Designing an antibody Fv against an Oncorhynchus UPAR/Ly6 domain protein

A surface that mixes exposed hydrocarbon with hydroxyls and charges poses a chemical problem: a binder has to displace water from it while compensating any polar groups it buries. The site here, on a UPAR/Ly6 domain-containing protein from Oncorhynchus, is such a surface, built from a helix, strands and loops.

Target sequence: VFVFCTGFLLFTVDCCGLRCNLCIGNGCRNTVETCRIDHDTCATVIFKYPLPISYFKRCMKMSAYMLLGSNKDIDAYCCTTNQCN

Starting Fv: VH: DVQLQESGPSLVKPSQTLSLTCSVTGDSVTSGAWSWIRKFPGNRLEYMGYVLSSGRIIYNPSLKSRISITRDTSKNQYYLDLNSVTTEDTATYYCANISRNYWGQGTLVTVSA VL: DIVLTQSPATLSVTPGNSVSLSCRASQSINILLHWYQQKSHESPRLLIKFATQLQSGIPSRFSGSGSGTDFTLSINSVETEDFGMYFCQQLDDDPLTFGGGTKLEIK

Binder residues are marked HC (heavy chain) or LC (light chain), and unmarked residues belong to the target. Numbering is sequential along each chain and follows no antibody scheme. All structures and binding changes are computed predictions, with no measurement to confirm them.

In the first trial we introduce HC G32H, and the prediction is much looser binding than the starting design. This CDR-H1 glycine only grazes S70 on the target helix, and with histidine the complex cannot be placed reliably. There may be too little room for a ring where there was no side chain.

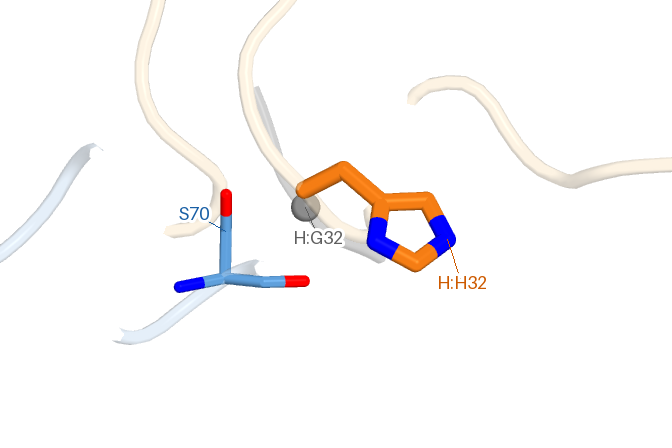
HC G32H beside S70, with the old residue in gray, the new one in orange and target residues in blue. Each close-up shows one of several predicted models, with close polar atoms joined by dashes; the text counts only contacts that most of the models share.

If LC F50N were made, binding would probably be severely compromised. The CDR-L2 phenylalanine lies against F47, L68 and I74, while the asparagine variant has no dependable binding mode. A small polar amide is likely a poor replacement for a ring that covers hydrophobic side chains.

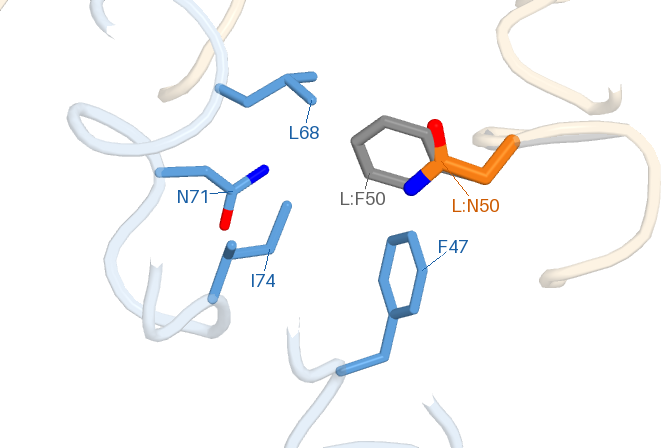
LC F50N overlaid on the earlier pose, with F47, L68, N71 and I74.

The LC D94T mutant is expected to bind more avidly than the running best. In CDR-L3, aspartate forms a salt bridge with K61 and a hydrogen bond to S63. Threonine keeps the bond to S63, engages K61 through a backbone hydrogen bond, and rests against S63 and A64. Elsewhere, HC R56 meets M66 and HC S99 loses a backbone hydrogen bond to N71. A close fit against the helix appears to outweigh the charge pair, and the substitution is carried forward.

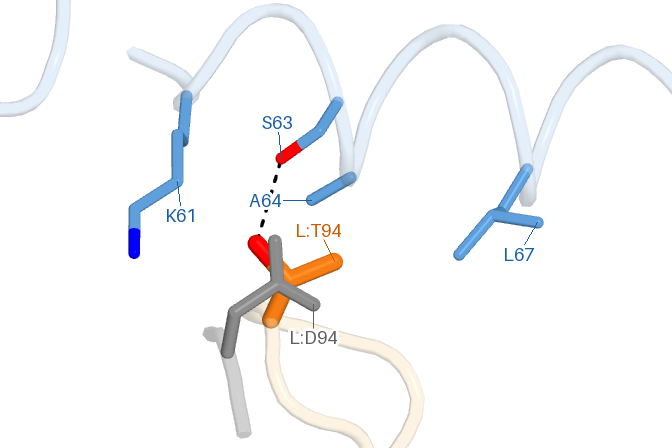
LC D94T with K61, S63, A64 and L67.

If we introduce LC T94Y, we see far looser predicted binding. Threonine's contacts with K61, S63 and A64 give way to an uncertain complex. Tyrosine also carries a hydroxyl, but at the end of a large ring that probably cannot fit beside the helix.

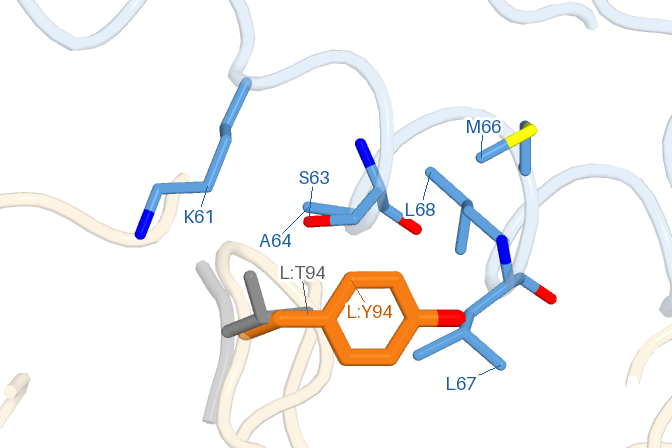
LC T94Y overlaid on the earlier pose, with K61, S63, A64, M66, L67 and L68.

Were LC L32T made, predicted binding would be badly compromised. In the running best this CDR-L1 leucine reaches F47, F56 and L68, whereas threonine only brushes F56. The shorter, more polar side chain seems to leave that hydrophobic cluster uncovered.

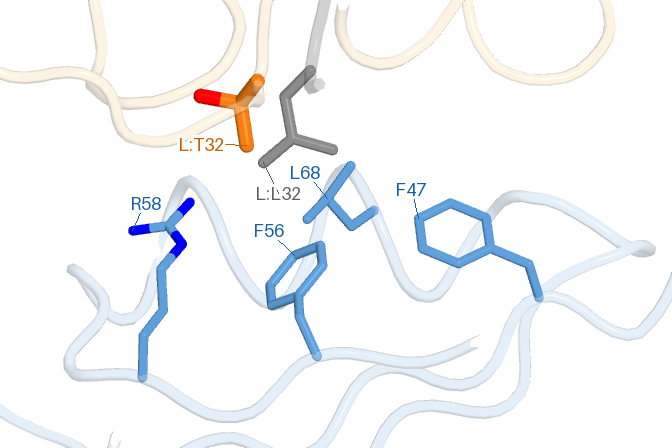
LC L32T with F47, F56, R58 and L68.

The LC L32V mutant is predicted to bind much less avidly than the running best. No reliable arrangement replaces leucine's contacts with F47, F56 and L68. Valine is nonpolar but shaped like threonine, so the two trials together suggest that hydrophobicity is insufficient without leucine's reach and shape.

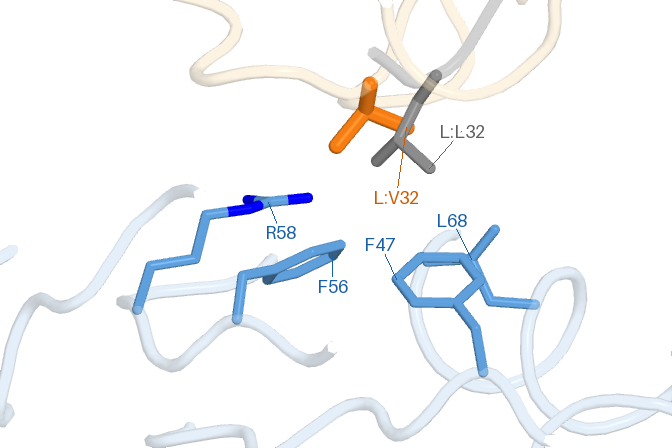
LC L32V with F47, F56, R58 and L68.

Introducing HC S99L gives much looser computed binding. The CDR-H3 serine hydrogen-bonds to both the side chain and the backbone of S70, and the leucine variant finds no convincing position. Leucine lacks the hydroxyl and may also crowd this polar end of the helix.

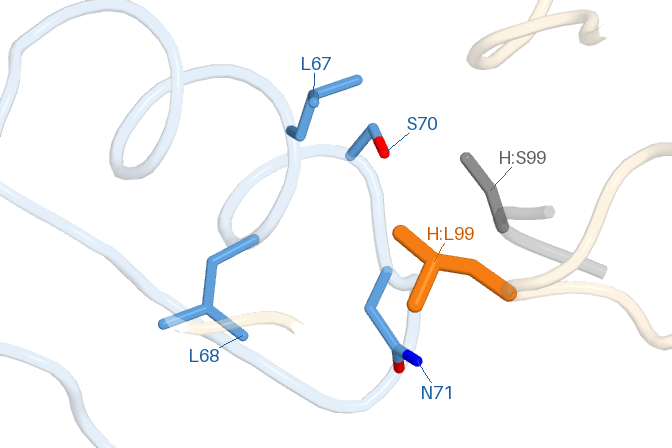
HC S99L overlaid on the earlier pose, with L67, L68, S70 and N71.

If HC S99I were made, modelled binding would be greatly weakened. Isoleucine cannot supply serine's side-chain bonds to S70, and its complex is again uncertain. The same result with different branching points to a general intolerance of hydrophobic bulk here.

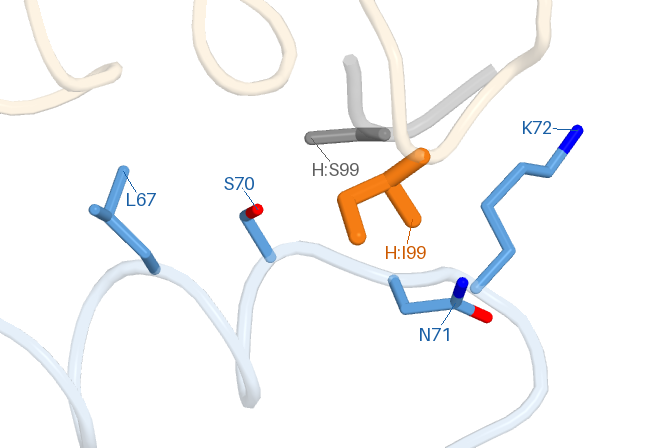
HC S99I overlaid on the earlier pose, with L67, S70, N71 and K72.

The LC L96Y mutant is expected to bind far less avidly than the running best. Leucine in CDR-L3 makes an aliphatic contact with L67, while tyrosine yields no trustworthy structure of the complex. Its longer, rigid, polar-tipped side chain may not fit against the helix.

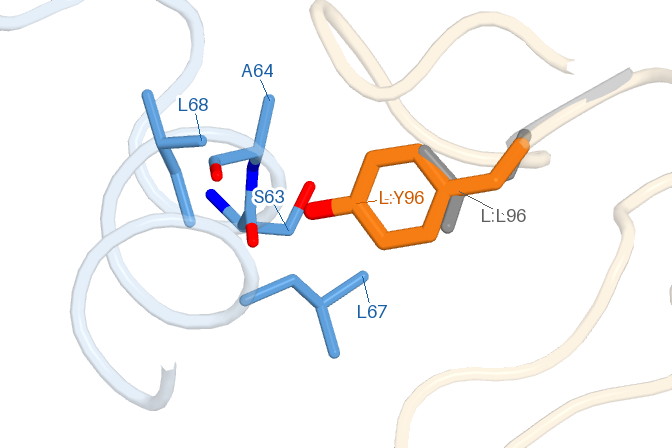
LC L96Y overlaid on the earlier pose, with S63, A64, L67 and L68.

If we introduce HC I58L and LC T94V together, the prediction is looser binding. In CDR-H2, leucine touches S63 and L67 as isoleucine does. Valine retains threonine's packing and the backbone bond with K61, but loses the hydrogen bond to S63. HC S99 regains its backbone bond to N71 and LC N30 meets R58. The missing hydroxyl is a plausible cause, though the trial does not separate the substitutions.

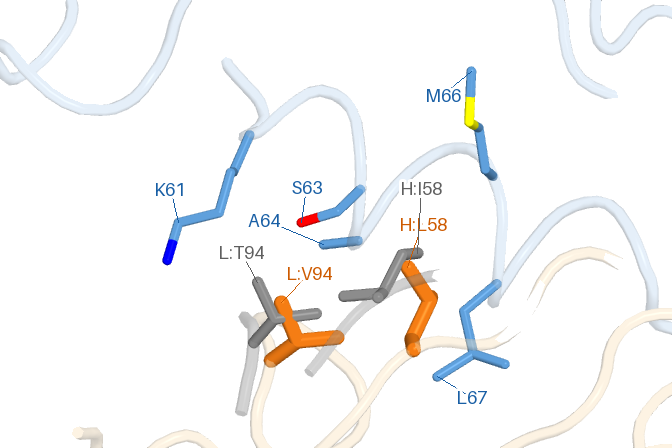
LC T94V and HC I58L with K61, S63, A64, M66 and L67.

With LC N30D, binding would probably be severely compromised. The CDR-L1 asparagine sits against I24 and F56, and the aspartate variant cannot be positioned with confidence. The two are similar in size, so the likely cost is burying a charge beside hydrophobic residues, even with R58 nearby.

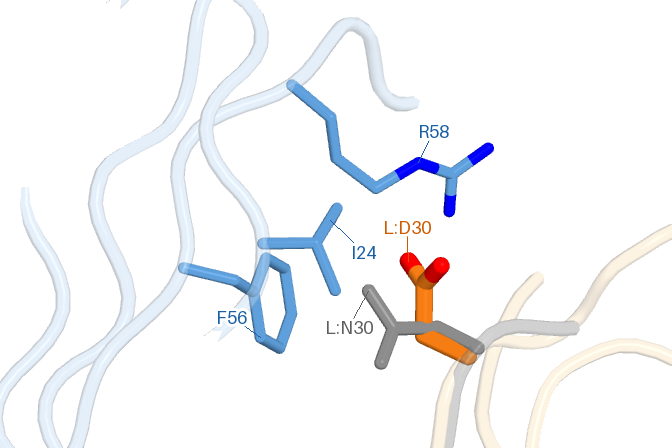
LC N30D overlaid on the earlier pose, with I24, F56 and R58.

The double mutant HC S99D and LC Q53F is predicted to bind more avidly than the running best. Aspartate gives up serine's bonds to S70 and only skims N71 and K72. In CDR-L2, glutamine's contact with P50 is replaced by phenylalanine against Y49 and L51, and LC F50 also reaches L51. Added hydrophobic contact or a negative charge near K72 could be responsible, and this trial cannot tell which. Both substitutions are carried forward.

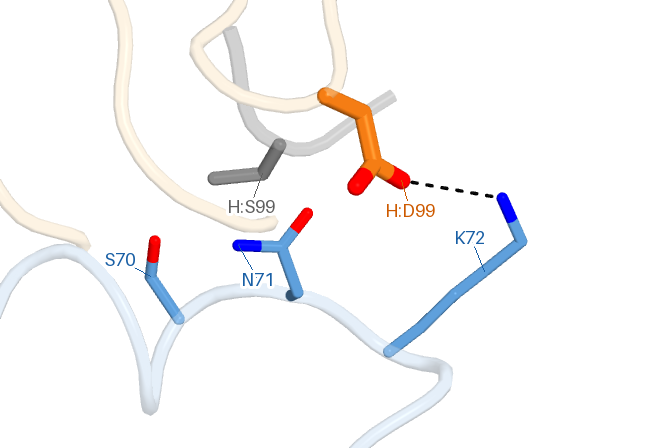
HC S99D with S70, N71 and K72.

If we introduce LC F50Q with LC T94V, computed binding is far looser. Beforehand, the ring covers F47, L51 and I74 and threonine engages K61, S63 and A64; afterwards the binding mode is unresolved. Loss of the ring would fit the LC F50N result, but valine may contribute too.

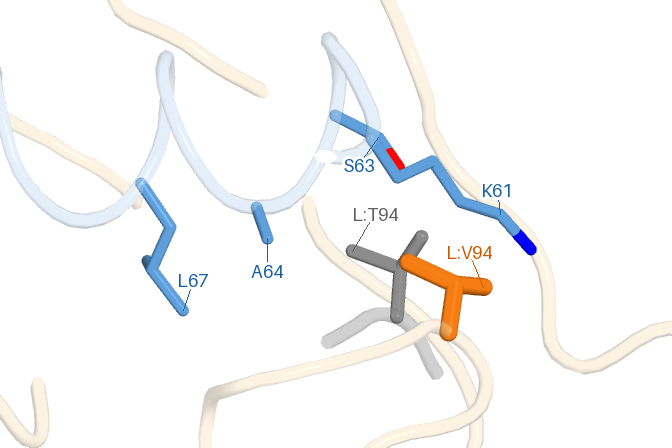
LC T94V with K61, S63, A64 and L67.

If LC D93H were made, predicted binding would suffer greatly. This CDR-L3 aspartate forms salt bridges with R36 and K61, despite lying near the like-charged D38. Histidine gives no dependable complex. Losing the bridges presumably costs more than relieving the repulsion saves.

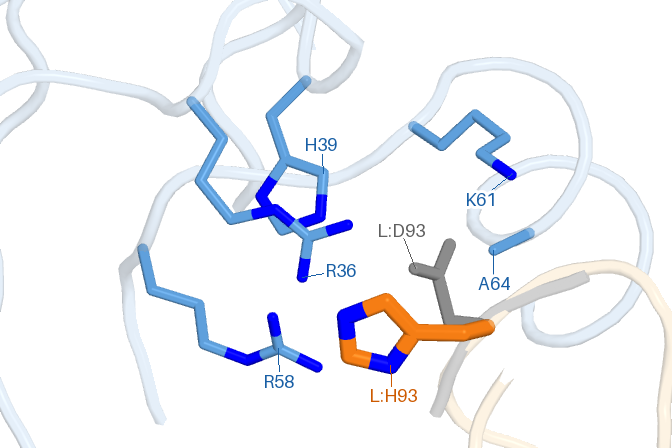
LC D93H overlaid on the earlier pose, with R36, H39, R58, K61 and A64.

The LC F50W mutant is expected to bind about as the running best does. Tryptophan keeps the contacts with F47, L51 and I74, adds L68, N71 and D73, and hydrogen-bonds to D73. However, HC R100 now lies near the like-charged K72, which may offset those gains. Either aromatic ring seems to serve, and phenylalanine stays.

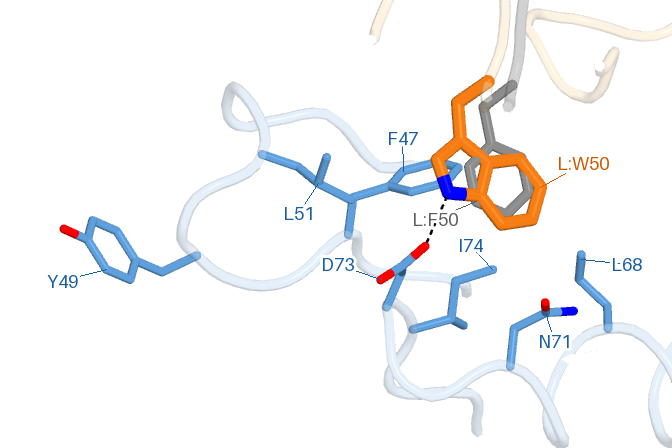
LC F50W with F47, Y49, L51, L68, N71, D73 and I74.

Introducing LC I31M leads to much looser predicted binding. The CDR-L1 isoleucine nestles against F47, L51 and I53. Methionine keeps F47 and reaches F56 but leaves the other two, and LC F50 also loses L51. The branched side chain may hold this target loop better than a flexible one does.

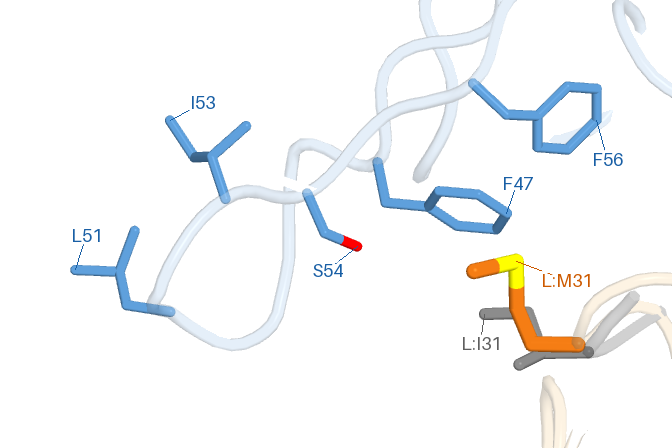
LC I31M with F47, L51, I53, S54 and F56.

If LC N30V were made, modelled binding would be improved. In the running best, asparagine contacts only F56, whereas valine meets I24, I53, F56 and R58. LC S28 also gains a backbone hydrogen bond to R58. A compact nonpolar group appears to suit this largely hydrophobic spot, consistent with the aspartate result. Valine is carried forward.

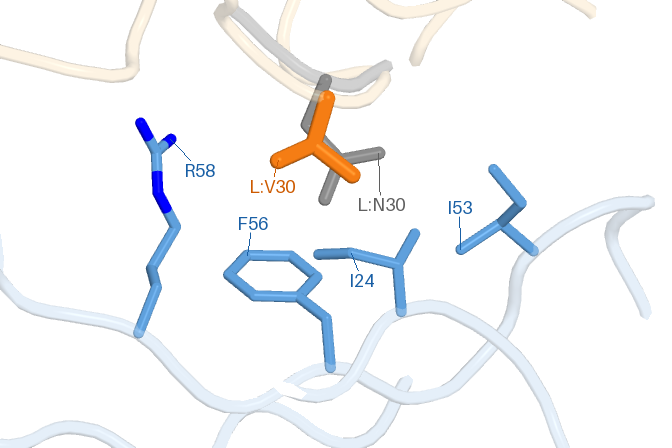
LC N30V with I24, I53, F56 and R58.

The LC F53Q mutant is predicted to bind much as the running best does. The ring lies against Y49 and L51, while the restored glutamine touches Y49 and hydrogen-bonds to it. HC D99 also gains a hydrogen bond to S70. The ring thus seems dispensable in this background, which hints that HC S99D mattered in the earlier pair, although the new bonds may be compensating. The running best keeps phenylalanine.

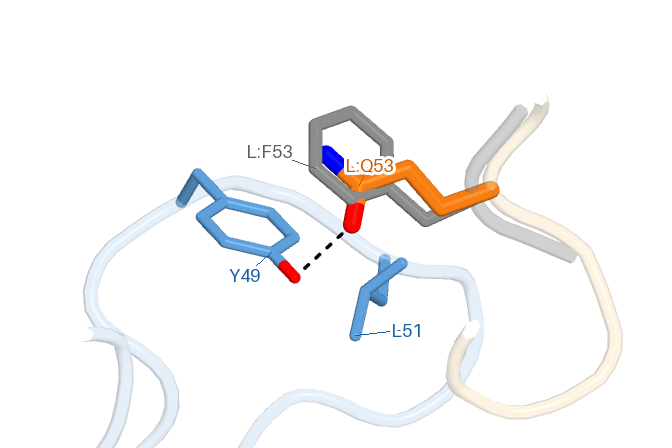
LC F53Q with Y49 and L51.

The best design overall carries HC S99D, LC N30V, LC Q53F and LC D94T. It is predicted to bind far better than the start, and its interface is modelled with confidence.

Final Fv: VH: DVQLQESGPSLVKPSQTLSLTCSVTGDSVTSGAWSWIRKFPGNRLEYMGYVLSSGRIIYNPSLKSRISITRDTSKNQYYLDLNSVTTEDTATYYCANIDRNYWGQGTLVTVSA VL: DIVLTQSPATLSVTPGNSVSLSCRASQSIVILLHWYQQKSHESPRLLIKFATFLQSGIPSRFSGSGSGTDFTLSINSVETEDFGMYFCQQLDDTPLTFGGGTKLEIK

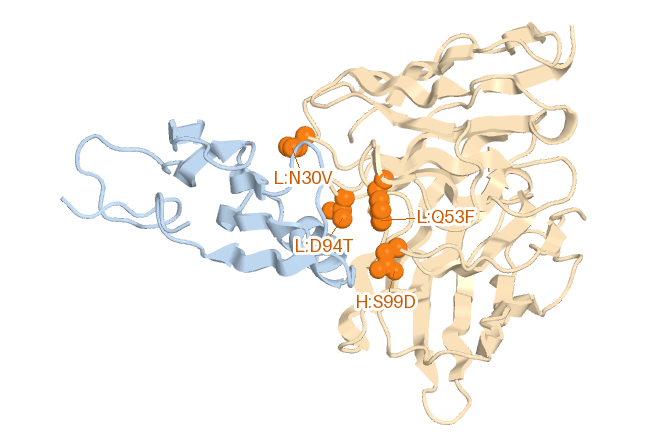
The whole final complex, with the target in pale blue, the binder in pale orange and side chains that differ from the start as orange spheres.

The predictions favor a binder that covers the hydrophobic surface around F47 and F56 with closely fitting side chains: compact valine at LC 30, branched isoleucine at LC 31, leucine at LC 32 and an aromatic ring at LC 50. LC 53 is more tolerant, accepting glutamine or phenylalanine. Along the helix, they favor threonine at LC 94 beside S63 and leucine at LC 96 against L67, with HC Y50, HC L52, HC R56 and HC I58 completing that face.

At the polar margins, the final model pairs LC D92 with R58, LC D93 with R36 and K61, and LC K49 with D73, although only LC 93 is probed by a trial. HC 99 appears to need a small polar residue, and its aspartate ends up touching N71 and hydrogen-bonding to the backbone of K72. The predictions argue against large rings at HC 32, LC 94 and LC 96, hydrophobic bulk at HC 99, negative charge at LC 30, methionine at LC 31, shorter side chains at LC 32, an amide at LC 50 and loss of the acid at LC 93.